# Designing a Minibinder against a Class I SAM-Dependent Methyltransferase

The target is a class I SAM-dependent methyltransferase from Alphaproteobacteria.

Target sequence: MPRTSPPDFWNRVARRYAERQMGNPEAYEAAMARVIAHLAPTDRMLELGCGTGSTALKLAPHVGQIIASDYAGEMCAIAGERIDQARATNVTPLQASVDEALSHGPVDVVCAFNLLHLLPDLPGTLAQIHSALPEGGRFISKTVCLGGSLKYRAIVTALQWAGVVPQMRFVTAEGLEAEITGAGFAIIETGTYPAAPPGRLIVAEKR

Starting binder sequence: MKSFRKKALDFAEKILNLFEALPNKKIQKKAKKLKKMLDDVEDKDGDDDDDKVVEFLSKFKDFVEDFFFKDIFPN

Predicted starting complex, target first:
């Protein structure tokens, strides 16, 4: 029986998660280089599911402002500490649901890193993101796509049954891309970082 | 208590077998190391050594968390 909802799980593990070394720094840097190539110094960015704020801090020099939002209060507390320590004056932590964060103010770019497979209503959330963006605005995501791997699905499913990891959707890259285009976006770049487990980067633009 | 412990060790072994099958050499190496540790928890009489079981389960938990935080939800 699964024991966790996403906010409760992430609140329990936040500090252990914050302390862990990155498992594949080359893939992370490659993905972030592609993200950065789509940003402008005047962009107002909203990151949904910012976790401990590491990626928000990485992206901060490349945009005008970032609102780094997460619904887990412990994640936001850690992100706030890191933002203060880095003196990143253009990054603002925000404890909010996705709905609340998307209503917060005008946005040019929405980012969702390692979030979409956790959402209970992906089509509904994608519609909200699309509505929040102006024409020409960008939705950038990177999502682990385990739907094509029986081995990863078996491991994660067993861990979910044991209550060790939260519920999540097993998506394919193709299925995720279809959901994003079905929400009214045009995909302008994709890539996979790393190849295993596949981390699918999708850069999408509101038409 | 022994039944619960035996179930936990059986679960861990099955999970490690799945991890060893993943096409990821770093994960495979760690899973093989933990399986060797698991094989060593049994004492001469066929009963589990309490200190070795605790150490194994602690390292298994760390391995699962590393996998989850590094491969499934990377920062």
């Amino acid at each position: 029986m699964p024991r966790t909802s996403p906010p409760d799980f992430w609140n329990r593990v936040a500090r252990r998660y914050a302390e862990r070394q990155m498992g594949n720094p080359e893939a992370y840097e490659a993905a972030m280089a592609r993200v950065i190539a789509h940003l402008a110094p005047t962009d107002r960015m909203l990151e949904l599911g910012c976790g401990t704020g590491s990626t928000a801090l990485k992206l901060a020099p490349h945009v005008g402002q970032i609102i780094a939002s997460d619904y887990a209060g412990e994640m936001c507390a850690i992100a706030g500490e890191r933002i203060d320590q880095a003196r990143a004056t253009n990054v603002t932590p925000l404890q909010a649901s996705v709905d609340e964060a998307l209503s917060h103010g005008p946005v040019d770019v929405v980012c969702a890193f390692n979030l979409l497979h956790l959402l209970p209503d992906l089509p509904g959330t994608l519609a909200q993101i699309h509505s929040a963006l102006p024409e020409g605005g960008r939705f950038i995501s990177k999502t682990v796509c385990l739907g094509g791997s029986l081995k990863y699905r078996a491991i994660v499913t067993a861990l979910q049954w044991a209550g060790v990891v939260p519920q999540m959707r097993f998506v394919t890259a193709e299925g995720l891309e279809a959901e994003i285009t079905g929400a009214g976006f045009a995909i302008i770049e994709t890539g996979t970082y790393p190849a295993a487990p596949p981390g699918r980067l999708i850069v999408a633009e509101k038409r | 208590m022994k039944s619960f412990r035996k179930k936990a060790l059986d679960f861990a072994e099955k999970i490690l077998n799945l991890f060893e099958a993943l096409p990821n050499k770093k994960i495979q190496k760690k899973a093989k190391k933990l399986k060797k540790m698991l094989d060593d928890v049994e004492d001469k009489d066929g009963d589990d050594d309490d200190d070795k079981v605790v150490e194994f389960l602690s390292k298994f938990k760390d391995f699962v968390e590393d996998f989850f935080f590094k491969d499934i939800f990377p920062n």

Every structure and every outcome described here is a model's prediction; none has been measured in an experiment.

## Val64Ile + Phe69Met + Phe73Leu

With Val64Ile + Phe69Met + Phe73Leu, binding is predicted to hold about steady versus the template, here the starting design. Ile64, on helix 3, keeps Val64's contact with the target's Leu159. Met69 gives up Val13 but still meets Tyr17. In the loop after the helix, Leu73 keeps Trp10 and loses His117, Leu118 and Met168. The replacements are all hydrophobic, which may be why little changes overall. The template stays as it was.

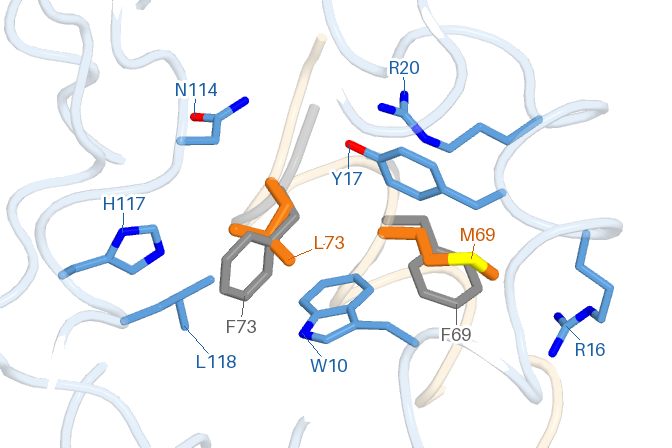
Phe73Leu and Phe69Met near target residues Trp10, Arg16, Tyr17, Arg20, Asn114, His117 and Leu118, with the old side chains gray, the new ones orange and the target blue. These views use one predicted model apiece and draw its polar contacts as dashes; the text goes by what most predictions agree on, which may be fewer bonds.

## Phe19Arg + Phe67Met + Asp71Asn

The interaction made by the Phe19Arg + Phe67Met + Asp71Asn variant is predicted to lose a great deal of strength against the template. Phe19 on helix 1 and Phe67 on helix 3 both lie against the target's Ile155, and Phe67 also meets Tyr152; Asp71 touches Pro197. The model finds no reliable placement for the variant. A likely contributor is Arg19, which brings a charge to a greasy contact, though the three edits cannot be separated. The template is unchanged.

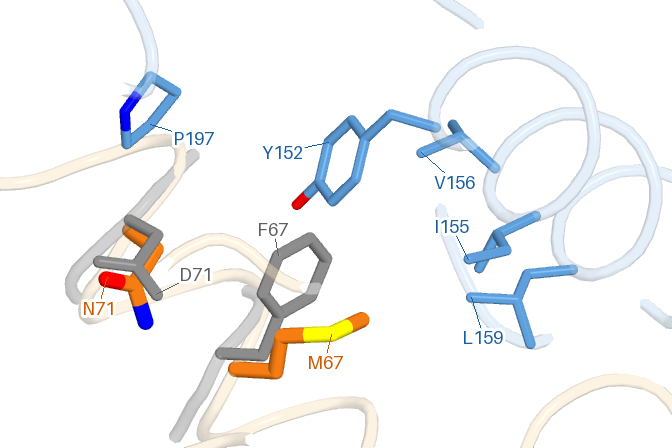
Phe67Met and Asp71Asn near target residues Tyr152, Ile155, Val156, Leu159 and Pro197.

## Leu22Phe + Phe68Pro + Phe69Leu

If Leu22Phe + Phe68Pro + Phe69Leu is introduced, the predicted verdict for binding is severe impairment. Leu22, in the loop after helix 1, sits against the target's Lys151, Tyr152 and Ile155. Phe68 fills a patch formed by Phe9, Trp10, Val165, Pro166 and Met168, while Phe69 meets Val13, Tyr17 and Arg20. None of these contacts can be traced with confidence in the variant. Proline tends to break helices, so Pro68 may disturb helix 3 itself. The template stands.

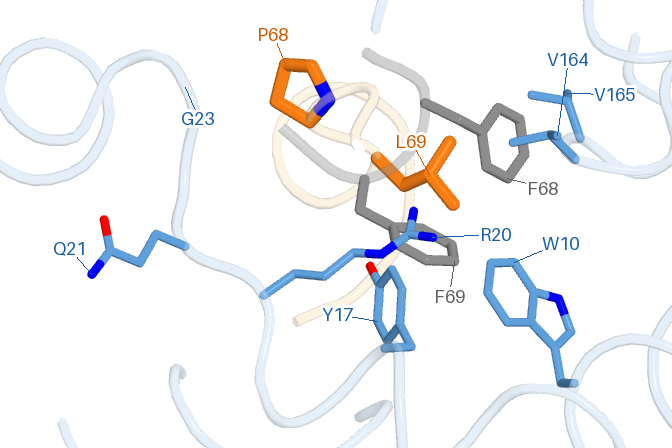
Phe69Leu and Phe68Pro near target residues Trp10, Tyr17, Arg20, Gln21, Gly23, Val164 and Val165.

## Asp66Glu + Asn75Ser

If we introduce Asp66Glu + Asn75Ser, what we should see, by prediction, is roughly steady binding. Asp66 on helix 3 forms a salt bridge with the target's Arg20, and Glu66 has no lasting partner. At the chain's end, Asn75 hydrogen-bonds to Tyr17, whereas Ser75 rests against Tyr28 instead. Phe69 adds a contact with Arg16 and Lys70 one with Gln21, which may offset the losses. Neither edit is carried forward.

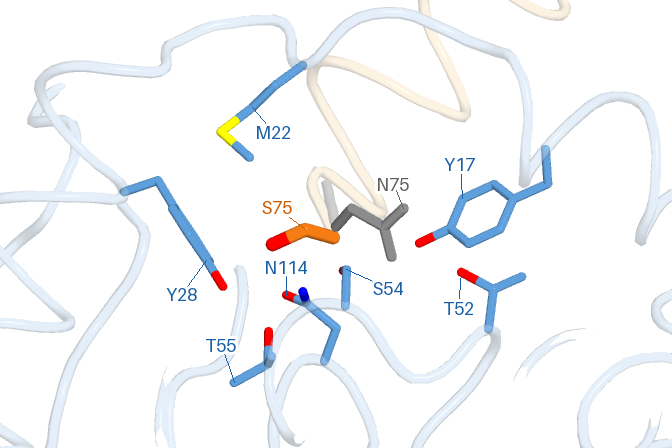
Asn75Ser near target residues Tyr17, Met22, Tyr28, Thr52, Ser54, Thr55 and Asn114.

## Asn24Thr + Asp62Ala

Introducing Asn24Thr + Asp62Ala is predicted to leave binding to the target more or less intact. The binder's Asn24, in the loop after helix 1, only grazes the target's Ala196, and Thr24 only grazes Tyr152. Asp62 on helix 3 has a marginal touch on Arg20, which Ala62 loses. Both positions contribute little in the template, so there is probably little to lose. The template remains in place.

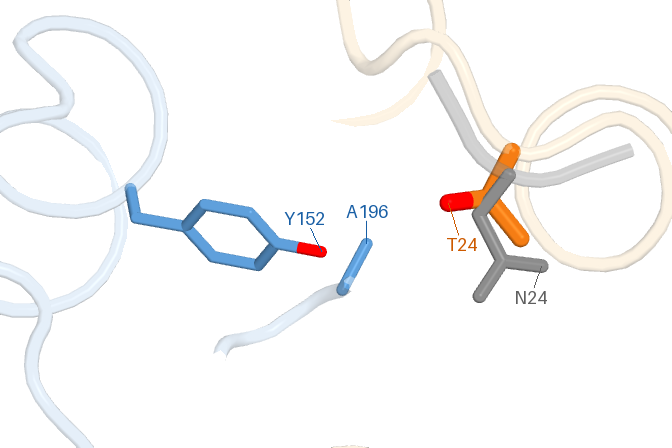
Asn24Thr near target residues Tyr152 and Ala196.

## Lys61Arg + Phe67Leu

Lys61Arg + Phe67Leu is a predicted loss for binding. Lys61 on helix 3 sits near the target's Arg16, a like charge that arginine would not relieve. Phe67 lies against Tyr152 and Ile155. The variant's pose is too uncertain to show what replaces these contacts. Leucine lacks phenylalanine's broad aromatic face, which may matter beside Tyr152, but the two edits are not separated. The template is kept.

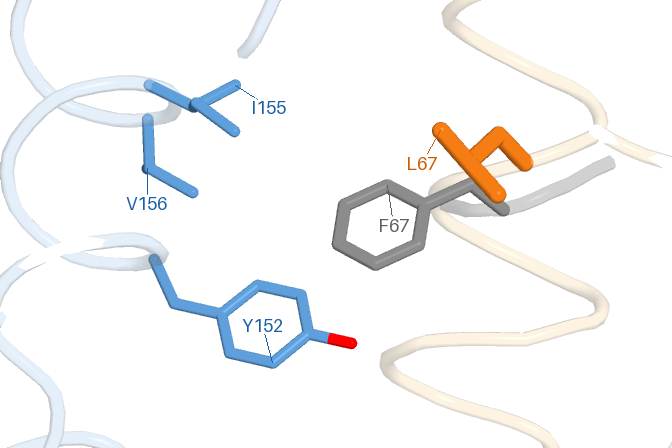
Phe67Leu near target residues Tyr152, Ile155 and Val156.

## Leu18Phe + Phe19Ile

With Leu18Phe + Phe19Ile, binding is predicted to deteriorate versus the template. Both residues are on helix 1. Leu18 touches the target's Ala154 and Ile155; Phe18 retains only Ile155. Phe19 also meets Ile155, but Ile19 finds no lasting contact. Elsewhere, Leu22 loses Ile155, Asp71 loses Pro197, and the backbone hydrogen bond from Phe73 to Tyr17 disappears. Isoleucine's smaller side chain may simply reach less of the surface. The template does not change.

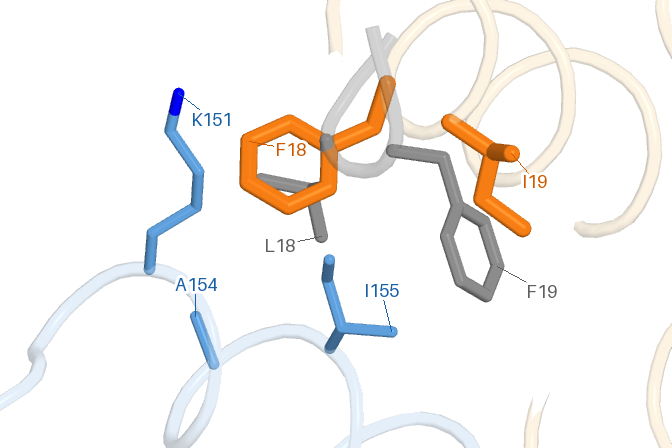
Leu18Phe and Phe19Ile near target residues Lys151, Ala154 and Ile155.

## Val64Ala + Phe67Leu + Lys70Tyr

The interaction made by the Val64Ala + Phe67Leu + Lys70Tyr variant is predicted to lose strength against the template. All three positions lie on helix 3: Val64 meets the target's Leu159, Phe67 meets Tyr152 and Ile155, and Lys70 meets Gly23. The model offers no dependable pose for their replacements. Ala64 and Leu67 both trim hydrophobic bulk, a plausible cost, but Tyr70's share is unknown. The template holds.

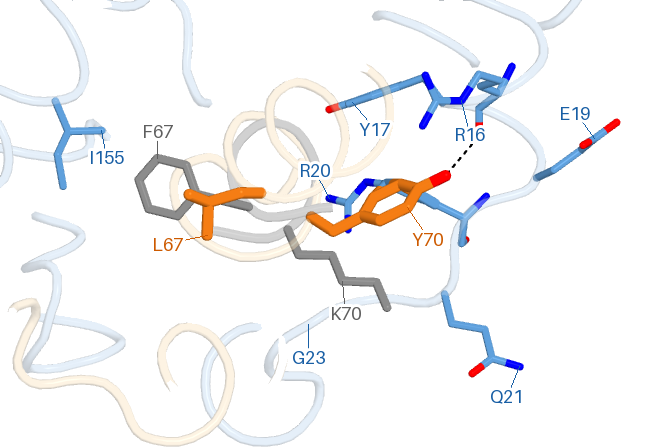
Lys70Tyr and Phe67Leu near target residues Arg16, Tyr17, Glu19, Arg20, Gln21, Gly23 and Ile155.

## Glu65Pro + Phe67His + Asp71Ser

If Glu65Pro + Phe67His + Asp71Ser is introduced, the predicted verdict is severe impairment. Glu65 on helix 3 makes salt bridges with the target's Arg16 and Arg20, Phe67 covers Tyr152 and Ile155, and Asp71 touches Pro197. No trustworthy arrangement emerges for the variant. Proline within a helix is again a plausible culprit, although His67 is also more polar than the phenylalanine it replaces. The template is retained.

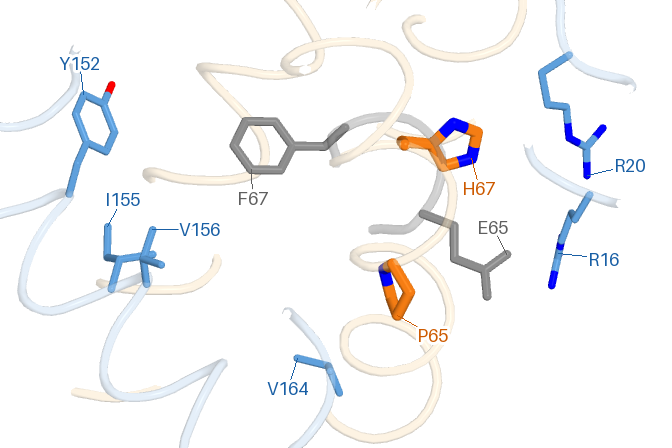
Glu65Pro and Phe67His near target residues Arg16, Arg20, Tyr152, Ile155, Val156 and Val164.

## Phe4Met + Val64Ser + Asp71Tyr

If we introduce Phe4Met + Val64Ser + Asp71Tyr, what we should see, by prediction, is far tighter binding. Position 4, on helix 1, has no lasting target contact before or after. Ser64 keeps Val64's contact with Leu159. Tyr71 keeps Asp71's contact with Pro197 and adds Gly23. Phe11 also gains Trp161 and Ile15 gains Ala158, while Pro74 loses Asn114. Tyrosine's larger surface may help at position 71, but no variant isolates it. All three edits enter the new template.

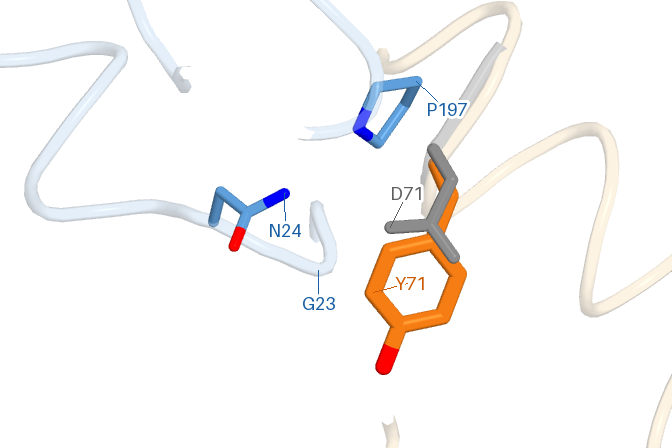
Asp71Tyr near target residues Gly23, Asn24 and Pro197.

## Ile72Lys + Phe73Val

Introducing Ile72Lys + Phe73Val is predicted to lower binding to the target drastically. In the new template, Ile72 at the end of helix 3 lies against Tyr152, Val156, Met168 and Pro197. Lys72 instead meets Trp10, Asn114 and Leu118, with hydrogen bonds to Asn114. Phe73 reaches Trp10, Asn114, His117 and Leu118, whereas Val73 merely brushes Tyr17 and Asn114. The whole pose shifts, and helix 1 loses contacts too. Lysine's charge probably suits Ile72's greasy surroundings poorly. The template is unaltered.

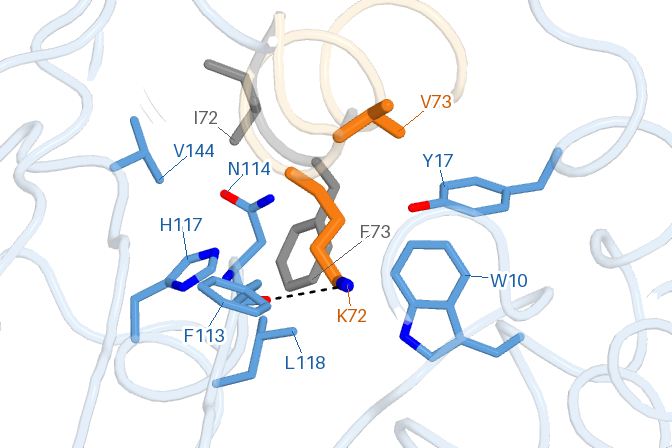
Ile72Lys and Phe73Val near target residues Trp10, Tyr17, Phe113, Asn114, His117, Leu118 and Val144.

## Phe19Trp + Glu65Gln + Phe68Asn

Phe19Trp + Glu65Gln + Phe68Asn is a predicted loss for binding. Trp19 keeps Ile155. Gln65 still hydrogen-bonds to the target's Arg16 but gives up both salt bridges, to Arg16 and Arg20. Asn68 hydrogen-bonds to the backbone of Val164 and touches Val165, yet loses Pro166 and Met168. On helix 1, Phe11 loses Trp161 and Ile15 loses Ala158 and Leu159. Small, polar Asn68 may be a poor substitute for an aromatic ring here, though the edits came together. The template stays.

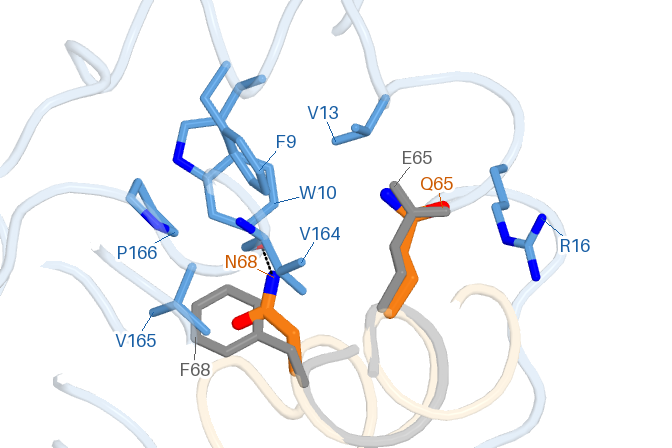
Phe68Asn and Glu65Gln near target residues Phe9, Trp10, Val13, Arg16, Val164, Val165 and Pro166.

## Ile15Tyr + Phe19Pro

With Ile15Tyr + Phe19Pro, binding is predicted to deteriorate sharply versus the template. Ile15 on helix 1 sits against the target's Ala158 and Leu159, and Phe19, one turn along, sits against Ile155. The variant has no pose worth interpreting in detail. Pro19 may disrupt helix 1, and the bulk of Tyr15 could add to the trouble; the two effects cannot be told apart. The template is not replaced.

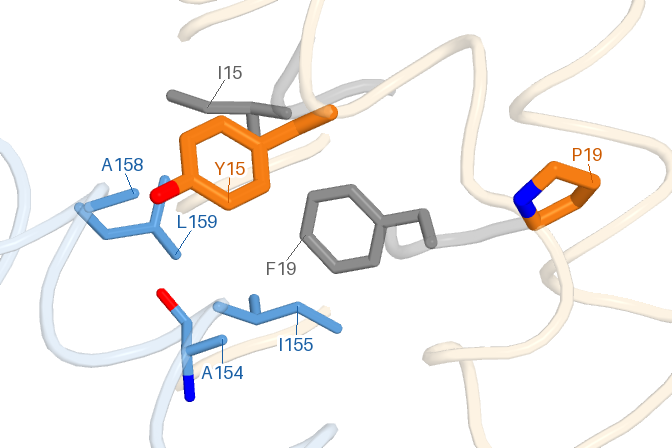
Ile15Tyr and Phe19Pro, laid onto the earlier design's pose, near target residues Ala154, Ile155, Ala158 and Leu159.

## Ile15Val + Glu65Leu

The interaction made by the Ile15Val + Glu65Leu variant is predicted to gain strength over the template. Val15 makes only slight contact with Ala158 and Leu159, less than Ile15 did. Leu65 gives up Glu65's salt bridges with Arg16 and Arg20 but lies against Phe9, Arg16 and Val164. Asp62 now forms a salt bridge with Arg16, and Phe68 gains Trp10. Leucine probably suits the hydrophobic Phe9 and Val164 better than a charged glutamate. Both edits join the template.

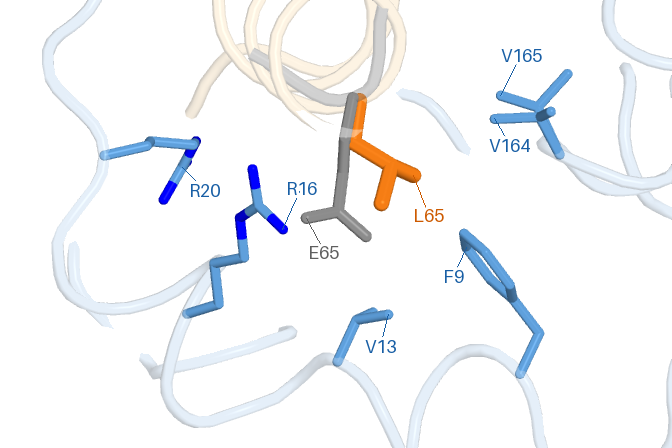
Glu65Leu near target residues Phe9, Val13, Arg16, Arg20, Val164 and Val165.

## Asn24Phe + Lys61Arg

If Asn24Phe + Lys61Arg is introduced, the predicted verdict for binding is impairment. The binder's Asn24 has no lasting contact in the current template, and Phe24 gains Tyr152. Arg61 grazes Val164 just as Lys61 did. Meanwhile Phe67 loses Ile155, Phe68 loses Trp10, and Phe73 loses its side-chain contact with Tyr17. Bulky Phe24 may disturb its neighbors, but the contacts do not prove it. The template is kept.

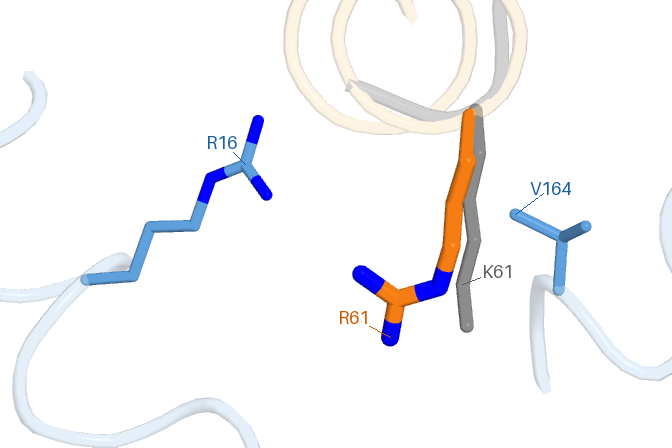
Lys61Arg near target residues Arg16 and Val164.

## The best design

The overall best is the template carrying Phe4Met + Ile15Val + Val64Ser + Glu65Leu + Asp71Tyr, predicted to bind far better than the starting design.

Final binder sequence: MKSMRKKALDFAEKVLNLFEALPNKKIQKKAKKLKKMLDDVEDKDGDDDDDKVVEFLSKFKDFSLDFFFKYIFPN

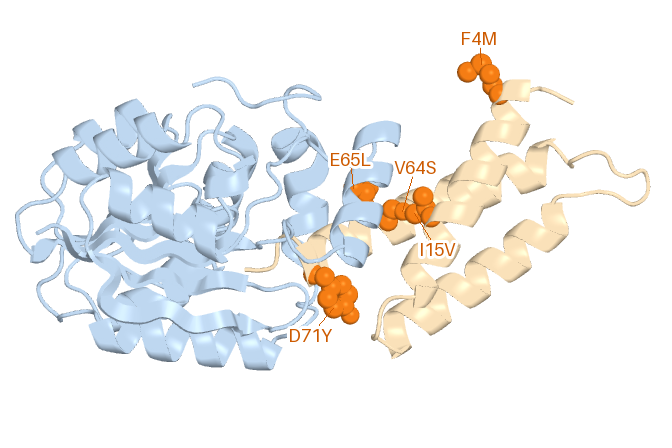
The whole final complex, with the target pale blue, the binder pale orange and the side chains that differ from the start shown as orange spheres.

## What this target wants from a binder

The predictions favor a mostly hydrophobic, aromatic-rich face built from helix 1, helix 3 and the loop that follows it. On helix 1, Phe11, Leu18 and Phe19 cover the target's surface from Ala154 to Ala162. Every set that replaced Phe19 fared worse, though never in isolation. Position 15 accepts valine within an improved set, while tyrosine appeared only in a poor one.

On helix 3, Phe67 and Phe68 are best left as phenylalanines: leucine, methionine and histidine at 67, and proline and asparagine at 68, all came in weaker sets. Position 69 seems more forgiving, since methionine was tolerated in one combination. Position 65 favors leucine beside Phe9 and Val164, with Asp62 available to pair with Arg16. Position 71 favors tyrosine against Gly23 and Pro197, although its benefit was never separated from its companions'. Ile72 and Phe73 call for hydrophobic side chains; leucine at 73 was tolerated, but lysine at 72 together with valine at 73 was not.

The predictions advise against proline inside either helix and against charge in the greasy contacts. They also caution that a new contact, like the one Phe24 makes, is no guarantee of stronger predicted binding when the surrounding aromatics lose theirs.